Scientist: The target is a CheW domain protein from Kangiellaceae, possibly one domain of it: MTDTVKDVYSFLIPMIENSLLLPNATVAEIVPFMNVDLAENAESSDDWQIGQIIWRNIKIPVVSLERIQGKKDLGELRRSRIAIVYTLNSNQDVPYVAIMVQGIPRLVPVDEDNGKMLEEELPTGVKAWVDLDGRKALIPDLDLIENMLVERV

The starting design is an 84-residue minibinder: SLEKFLEEGAKFDEELDIDNITDKDKKIIEKLIKEGEKIIKEGSKEFPELKKLYEERKEELKNLEGIDKARFYLDPLLQFMFMQ

Structure prediction before any mutation:
């Protein structure tokens, strides 16, 4: 059967306690954390904006979704990666955001048969919780994140 | 085979307990390293962008062992995929 054209492919990317789910079209690139210019107090503070990265001659803010949710743990920086995503509203001040993630992404098909929305409370920065074949993943609130970054410009 | 290499590597990396690396884990790590070396070598012949990415980060390789070395090969290939 060659009728796979209906499948929407997404990146399922490890986070500290769960996974991050992003449609592949929203992801510009995933790069190692070692290129991040980390803010001096990032590990000791509660701040969700942890630094910046120069990517293709663009300065992009790096955020921790865990910190936005109210957690302090940044995970193991050596194993961390950065998911560079397009902002939804094409804001010229913040055309991209870099999301700190905890591993190597998987490219997975997502449809109504294998993905189910979960009825759970949504922490700040989480648009939805999804169960993908027994894996709990979050869909980030990219509008919120973009607005938070624009306010700091 | 590139997609399969990246999928298998990502799954293994996620499941690996770095504090309790078994002999079975070590065999898988060595297999990932060999596959990564092969894919970069073959891909570099056809794709100058992959060769450039590898050359820019090759010095890091000298000090890497085990899972960190396997992760090195997974990272350049991921970046290459996004450049396509």
């Amino acid at each position: 059967m060659t009728d796979t054209v209906k499948d929407v492919y997404s990146f399922l990317i490890p986070m500290i306690e769960n996974s991050l789910l992003l449609p592949n079209a929203t992801v510009a690139e995933i790069v190692p954390f070692m290129n991040v210019d980390l803010a001096e107090n990032a590990e000791s503070s509660d701040d969700w904006q942890i630094g910046q990265i120069i990517w293709r001659n663009i300065k992009i803010p790096v955020v921790s979704l865990e910190r936005i949710q109210g957690k302090k743990d940044l995970g193991e920086l050596r194993r961390s990666r950065i998911a560079i995503v397009y902002t939804l509203n094409s804001n010229q001040d913040v055309p991209y955001v870099a999301i700190m993630v905890q591993g190597i992404p998987r490219l997975v098909p997502v449809d109504e048969d294998n993905g189910k929305m979960l009825e759970e409370e949504l922490p700040t920065g989480v648009k939805a919780w999804v169960d993908l074949d027994g894996r709990k993943a979050l869909i980030p609130d990219l509008d919120l994140i973009e607005n938070m970054l624009v306010e700091r410009v | 085979s590139l997609e399969k290499f990246l999928e298998e590597g990502a799954k293994f990396d996620e499941e690996l307990d770095i504090d309790n690396i078994t002999d079975k884990d070590k065999k898988i790590i060595e297999k990932l390293i060999k596959e990564g070396e092969k894919i970069i070598k073959e891909g570099s012949k056809e794709f100058p962008e992959l060769k450039k990415l590898y050359e820019e980060r090759k010095e890091e390789l000298k000090n890497l062992e085990g899972i960190d070395k396997a992760r090195f090969y997974l990272d350049p290939l991921l970046q290459f995929m996004f450049m396509q």

How does it sit?

Colleague: Mainly through helices 1 and 4. In helix 1, Ala10 and Asp13 rest against target Ile104, and Glu14 forms salt bridges with target Arg106 and Arg135. In helix 4, Asp68 and Asp75 pair with target Arg78 and Arg81, Leu78 meets target Pro105, and Phe82 lies against target Phe11, Val27, Glu29 and Ile30. Every structure and every effect we discuss is a computational estimate, not a measurement.

Scientist: With that as our template, what do Lys11Glu and Ile18Leu do?

Colleague: Predicted affinity increases, and this candidate becomes the template. Ile18, in a binder loop, only grazes target Glu76, whereas leucine settles against target Arg78 and Arg79, and neighbouring Asp19 gains a salt bridge to that Arg78. Glu11 has less contact with target Arg106 than lysine does. Leucine's shape may suit the arginines' hydrocarbon stems, but neither change is tested alone.

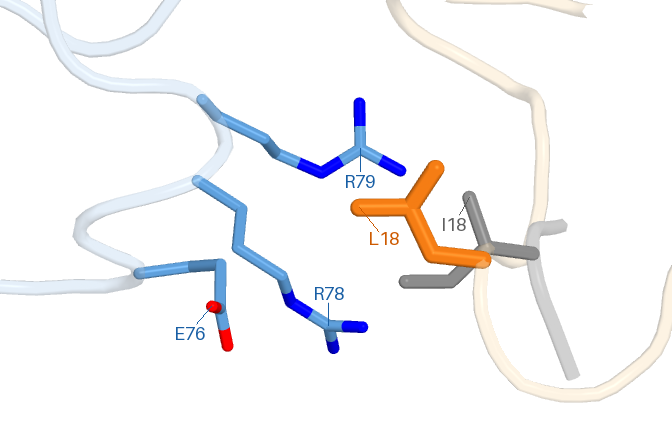
Ile18Leu beside target Glu76, Arg78 and Arg79, with the old side chain gray, the new one orange and target residues blue. These views use one predicted model apiece and draw its polar contacts as dashes; the text counts only contacts that most of the models share.

Scientist: What about Ala10Lys?

Colleague: It is predicted to bind worse, so the template stays. Alanine fits against target Ile104, while the lysine candidate has no reliable placement. A long, positive side chain probably suits neither that hydrophobic spot nor nearby target Arg106.

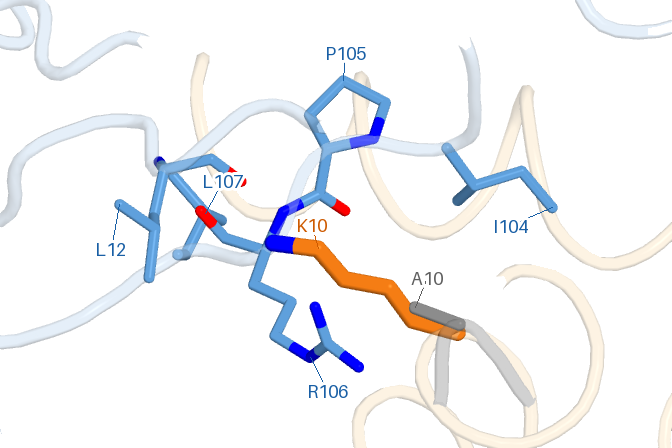
Ala10Lys overlaid on the template's pose, near target Ile104, Pro105 and Arg106.

Scientist: And Glu3Lys, near the start of helix 1?

Colleague: That is predicted to be neutral and is not kept. Glutamate has no lasting target contact and lysine merely brushes target Tyr9, so this position seems peripheral.

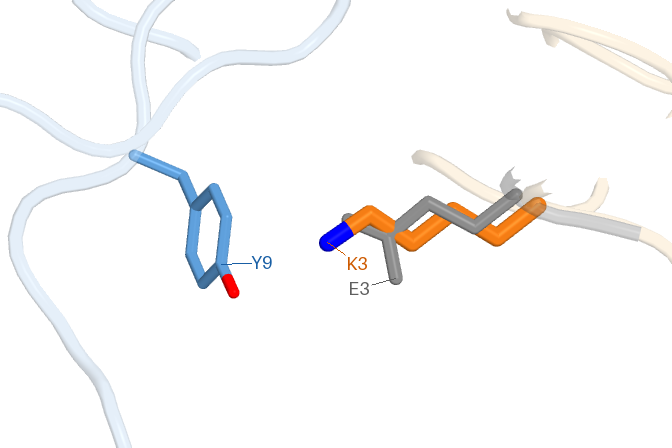
Glu3Lys near target Tyr9.

Scientist: Suppose we combine Glu3Leu, Leu74Met and Phe82Tyr.

Colleague: The combination is predicted to destabilize the complex, and we drop it. In the template, Leu74 touches target Ile104, and Phe82 touches target Phe11 and Asn24. Tyrosine's hydroxyl or methionine's flexibility might disturb those contacts, but the candidate's pose is too uncertain to tell.

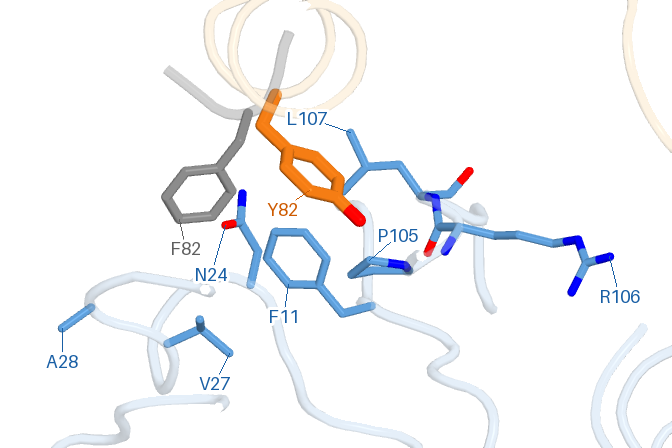
Phe82Tyr overlaid on the template's pose, near target Phe11, Asn24 and Val27.

Scientist: How do Glu7Tyr, Ala10Glu and Phe82Ser fare?

Colleague: They give a much poorer predicted binder, with no dependable pose, so the template stands. Glu7 only skims target Arg106, but the other changes put a charge beside target Ile104 and remove the ring that meets target Phe11. Either could plausibly cost hydrophobic contact.

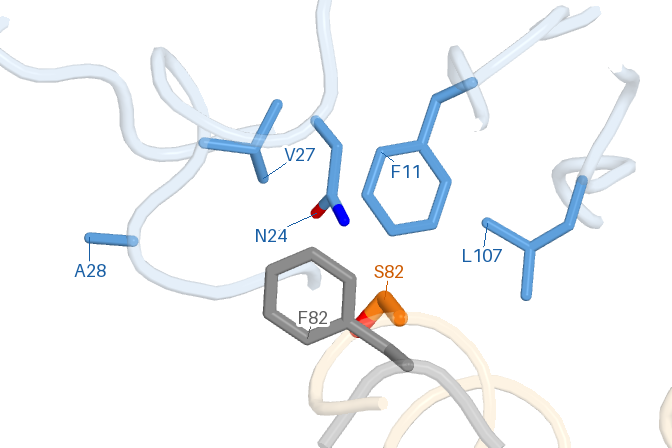
Phe82Ser overlaid on the template's pose, near target Phe11, Asn24 and Val27.

Scientist: What happens with Arg71Tyr in helix 4?

Colleague: It is predicted to be beneficial and is carried forward. Arg71 hydrogen-bonds to the backbone of target Arg78, but also brings a positive charge close to target Arg79. Tyrosine touches these and target Arg81 only lightly, so relief of repulsion is the likely gain. The pose shifts: binder Asp13 and Asp68 gain salt bridges to target Arg79 and Arg78 respectively, while Asp19 loses its own.

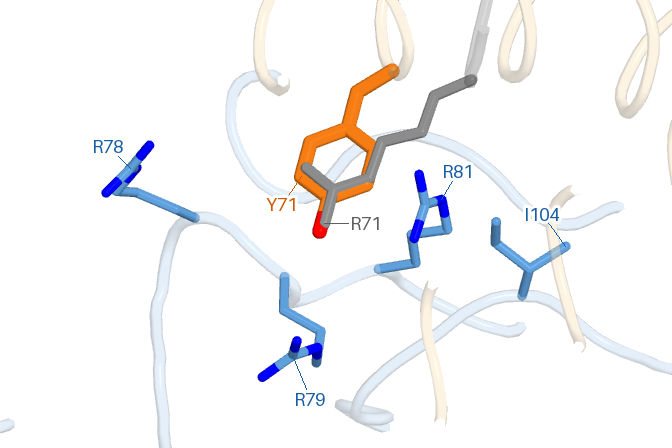
Arg71Tyr among target Arg78, Arg79, Arg81 and Ile104.

Scientist: What about Glu14Tyr with Leu18Tyr?

Colleague: Predicted affinity decreases sharply, and we keep the template. Tyr14 lies against target Pro14 and Arg135, but cannot make glutamate's salt bridges to target Arg106 and Arg135. Tyr18 adds a hydrogen bond to target Arg79, while binder Leu16 loses its backbone bond there. The new contacts apparently do not repay the losses.

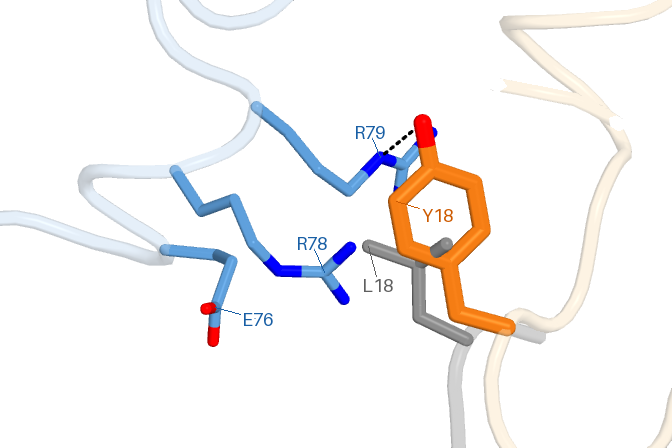
Leu18Tyr beside target Glu76, Arg78 and Arg79.

Scientist: Next come Gly9Ala, Glu11Lys and Lys34Glu.

Colleague: Together they are predicted to stabilize the complex, giving a new template. Residue 11 returns to lysine and still leans on target Arg106, despite the like charge. Ala9, like glycine, hardly reaches target Ile104, and binder residue 34 stays off the interface. Elsewhere, binder Arg57 and Leu74 gain contact with target Met34 and Ile104. Alanine may steady helix 1, but no single change can take the credit.

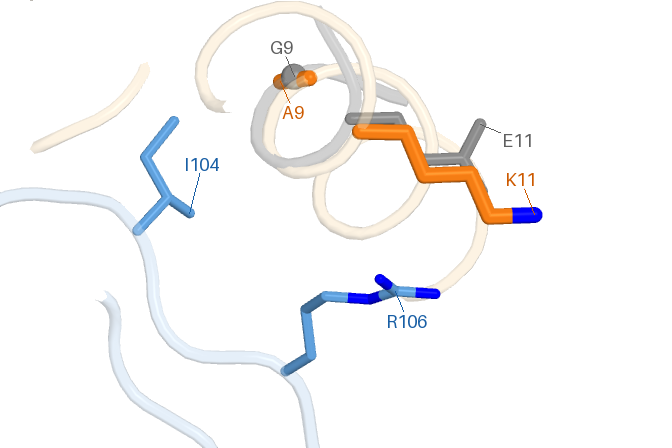
Glu11Lys and Gly9Ala near target Ile104 and Arg106.

Scientist: How about Glu14Asp, Leu74Tyr and Leu78Phe?

Colleague: That candidate is predicted to bind worse and is set aside. Asp14 keeps its salt bridges, Tyr74 adds a hydrogen bond to the backbone of target Pro105, and Phe78 trades target Ile30 for Phe11, Arg106 and Leu107. However, the pose moves, separating binder Ala10 from target Ile104 and breaking Glu7's salt bridge to target Arg106. The larger rings may push helix 1 out of place.

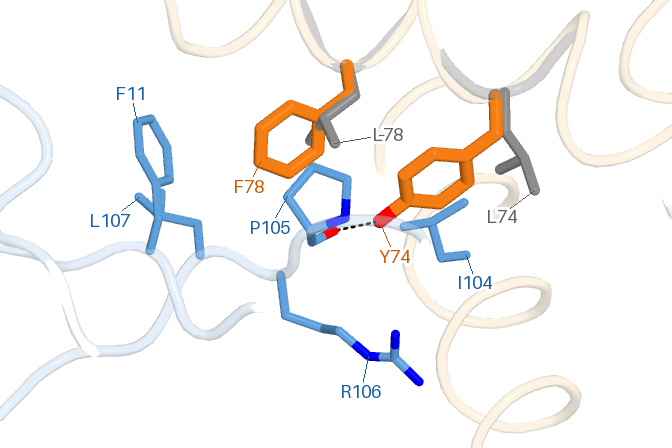
Leu78Phe and Leu74Tyr near target Phe11, Ile104, Pro105 and Arg106, with the old binder overlaid on the new pose.

Scientist: And Glu14Pro with Leu18Asn?

Colleague: The pair is predicted to be strongly deleterious, leaving the template unchanged. No trustworthy pose emerges. Proline removes the charge facing target Arg106 and Arg135 and may distort the helix, while asparagine probably replaces leucine poorly against target Glu76 and Arg79.

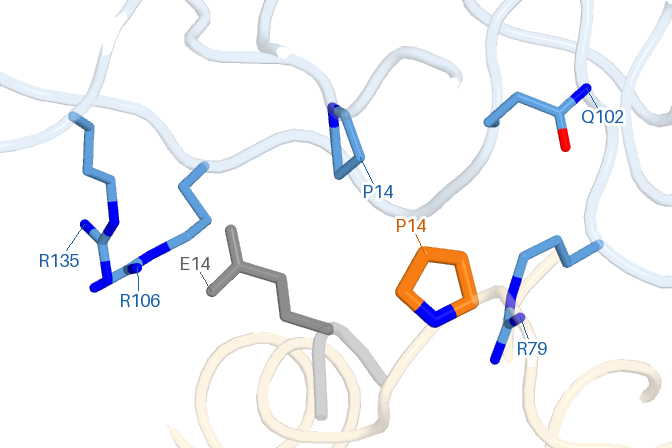
Glu14Pro overlaid on the template's pose, near target Pro14, Arg106 and Arg135.

Scientist: What do Ala10Ser, Asp13Pro and Gln79Arg do?

Colleague: They are predicted to destabilize the complex greatly, so none is kept. The pose is uncertain, but the template shows what is at risk. Ala10 nestles against target Ile104 and Arg106, Asp13 holds target Arg79 by a salt bridge and a backbone hydrogen bond, and Gln79 hydrogen-bonds to target Glu29. Proline lacks both aspartate's charge and its backbone NH, making it one suspect.

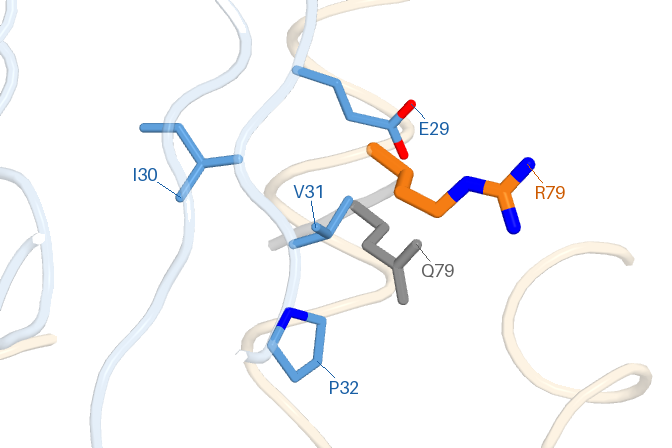
Gln79Arg near target Glu29, Ile30, Val31 and Pro32.

Scientist: Consider Asp75Tyr, Gln79Phe and Phe82Gln, all in helix 4.

Colleague: This is a far poorer predicted binder, and the template remains. In a shifted pose, Tyr75 meets target Ile30 but forfeits the salt bridge to target Arg81. Phe79 rests on target Ala28 and Glu29 without glutamine's hydrogen bond. Gln82 bonds to the backbone of target Asn24 and Val27 but leaves target Phe11. This surface seems to prefer the earlier arrangement of polar and aromatic groups.

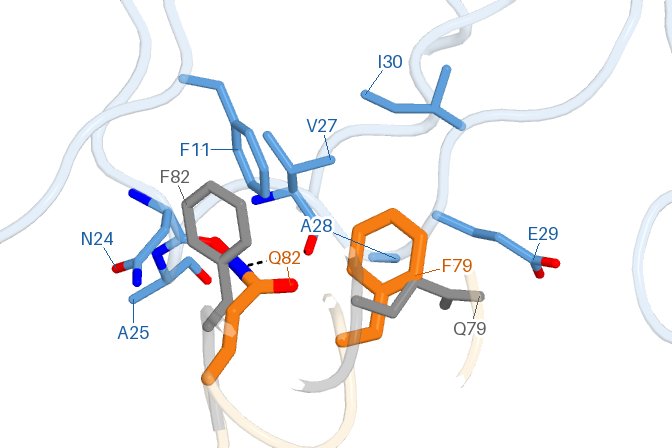
Phe82Gln and Gln79Phe near target Phe11, Asn24, Val27 and Glu29, with the old binder overlaid on the new pose.

Scientist: What about Leu2Pro and Phe5Leu?

Colleague: Predicted affinity increases, and both enter the template. Neither position has lasting target contact before or after, and binder Leu74 loosens against target Ile104, so the contacts do not explain the gain. Proline is often comfortable at the start of a helix, which might matter here.

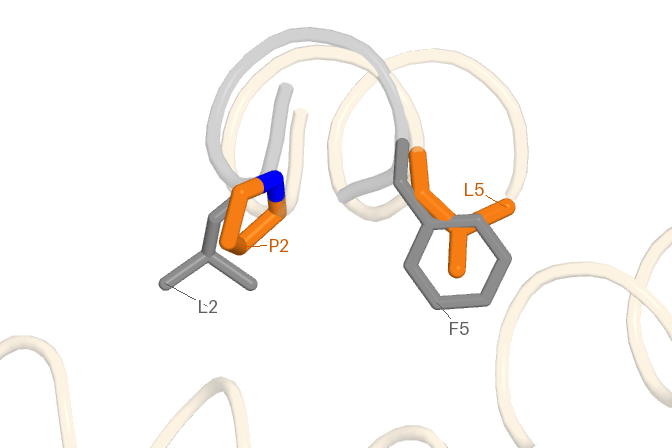
Leu2Pro and Phe5Leu, with no target residue close enough to draw.

Scientist: Then Glu7Gln with Leu74Ala?

Colleague: That is predicted to bind much worse and is discarded. Glutamine loses Glu7's salt bridge to target Arg106, and alanine loses Leu74's faint contact with target Ile104. Binder Gln79 also leaves target Val31 and Pro32. Both the missing charge and weaker support for helix 4 could contribute.

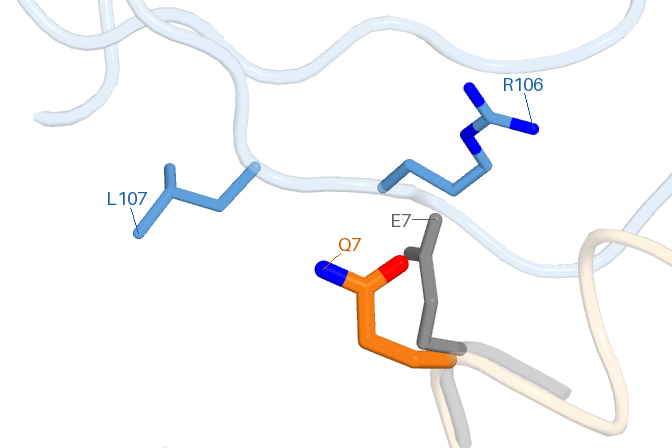
Glu7Gln near target Arg106 and Leu107.

Scientist: What does Phe82Met do alone?

Colleague: It is predicted to be deleterious, so phenylalanine stays. Methionine still reaches target Phe11, Val27, Glu29 and Ile30 but misses Ala28, and binder Gln79 loses target Pro32. A broad, rigid ring seems to fill this site better than a flexible chain.

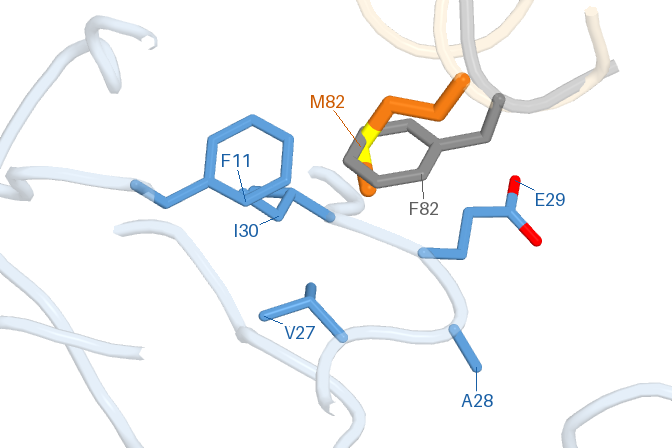
Phe82Met against target Phe11, Val27, Ala28, Glu29 and Ile30.

Scientist: And Ile67Glu with Asp68Gln?

Colleague: Predicted affinity decreases steeply, and we retain the template. Ile67 grazes target Arg78 and Asp68 forms a salt bridge with it, but neither replacement holds on. Moving the negative charge one position along apparently fails to preserve the pairing.

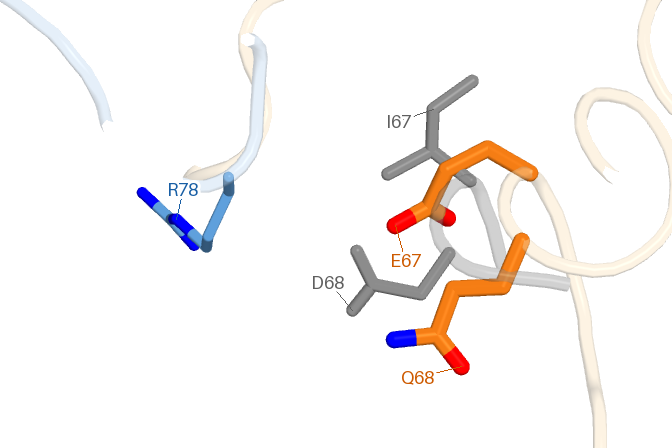
Asp68Gln and Ile67Glu near target Arg78.

Scientist: How does Lys11Arg compare?

Colleague: It is predicted to be neutral, and lysine stays. Arginine gives up the snug contact with target Arg106 while holding a like charge nearby, so this position appears to have some latitude.

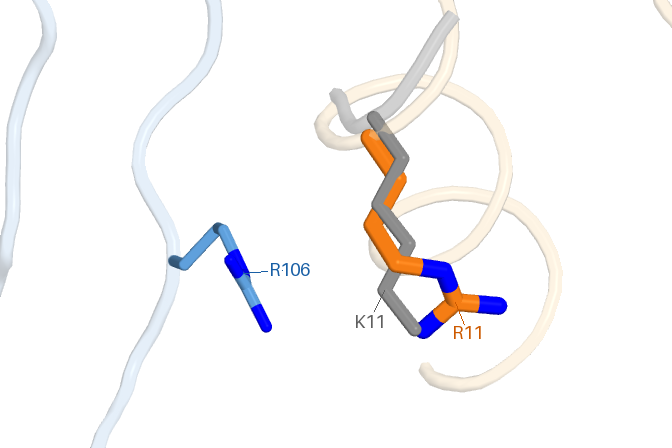
Lys11Arg beside target Arg106.

Scientist: What about Lys41Glu and Glu59Lys, in helices 2 and 3?

Colleague: They are predicted to be strongly deleterious and are not adopted. Neither position steadily touches the target in either form, yet binder Asp68 loses its salt bridge to target Arg78, and Arg57 and Leu78 lose target Met34 and Ile30. The effect is presumably indirect, and the contacts do not reveal its cause.

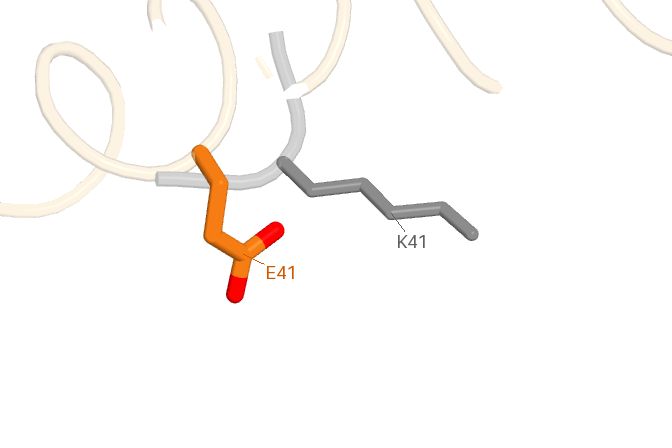
Lys41Glu with the old binder overlaid on the new pose and no target residue close enough to draw.

Scientist: Which design comes out best overall?

Colleague: The template carrying Leu2Pro, Phe5Leu, Gly9Ala, Ile18Leu, Lys34Glu and Arg71Tyr. It is a far better predicted binder than the start, with a confidently modelled interface: SPEKLLEEAAKFDEELDLDNITDKDKKIIEKLIEEGEKIIKEGSKEFPELKKLYEERKEELKNLEGIDKAYFYLDPLLQFMFMQ

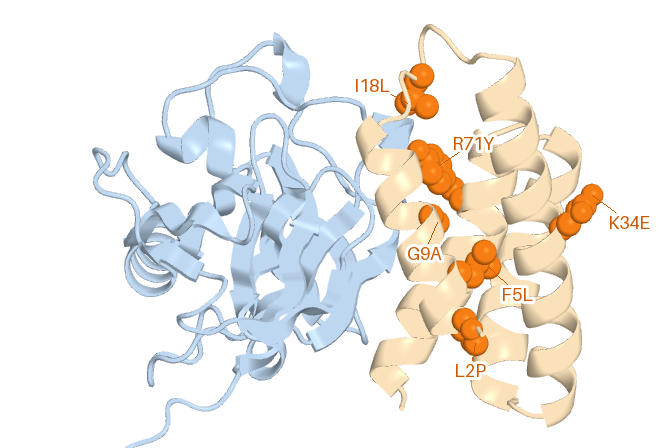
The final complex, with the target pale blue, the binder pale orange and side chains that differ from the start as orange spheres.

Scientist: So what does this target want from a binder?

Colleague: The predictions favor acidic side chains facing its arginines: Glu7 and Glu14 at target Arg106, with Glu14 also reaching Arg135, and Asp13, Asp68 and Asp75 at target Arg79, Arg78 and Arg81 respectively. Nearby, they favor uncharged tyrosine over arginine at binder position 71, and leucine in the loop at 18.

They also favor a close hydrophobic fit, with small Ala10 against target Ile104, Leu78 against target Ile30 and Pro105, and aromatic Phe82 over target Phe11 and Val27. Polar Gln79 supplies a hydrogen bond to target Glu29.

Single changes argue against lysine at binder position 10 and methionine at 82. Less certainly, because the changes come in groups, the predictions advise against removing the paired acids, putting proline at 13 or 14, adding rings at 74 and 78, or assuming that charges away from the interface can be swapped freely.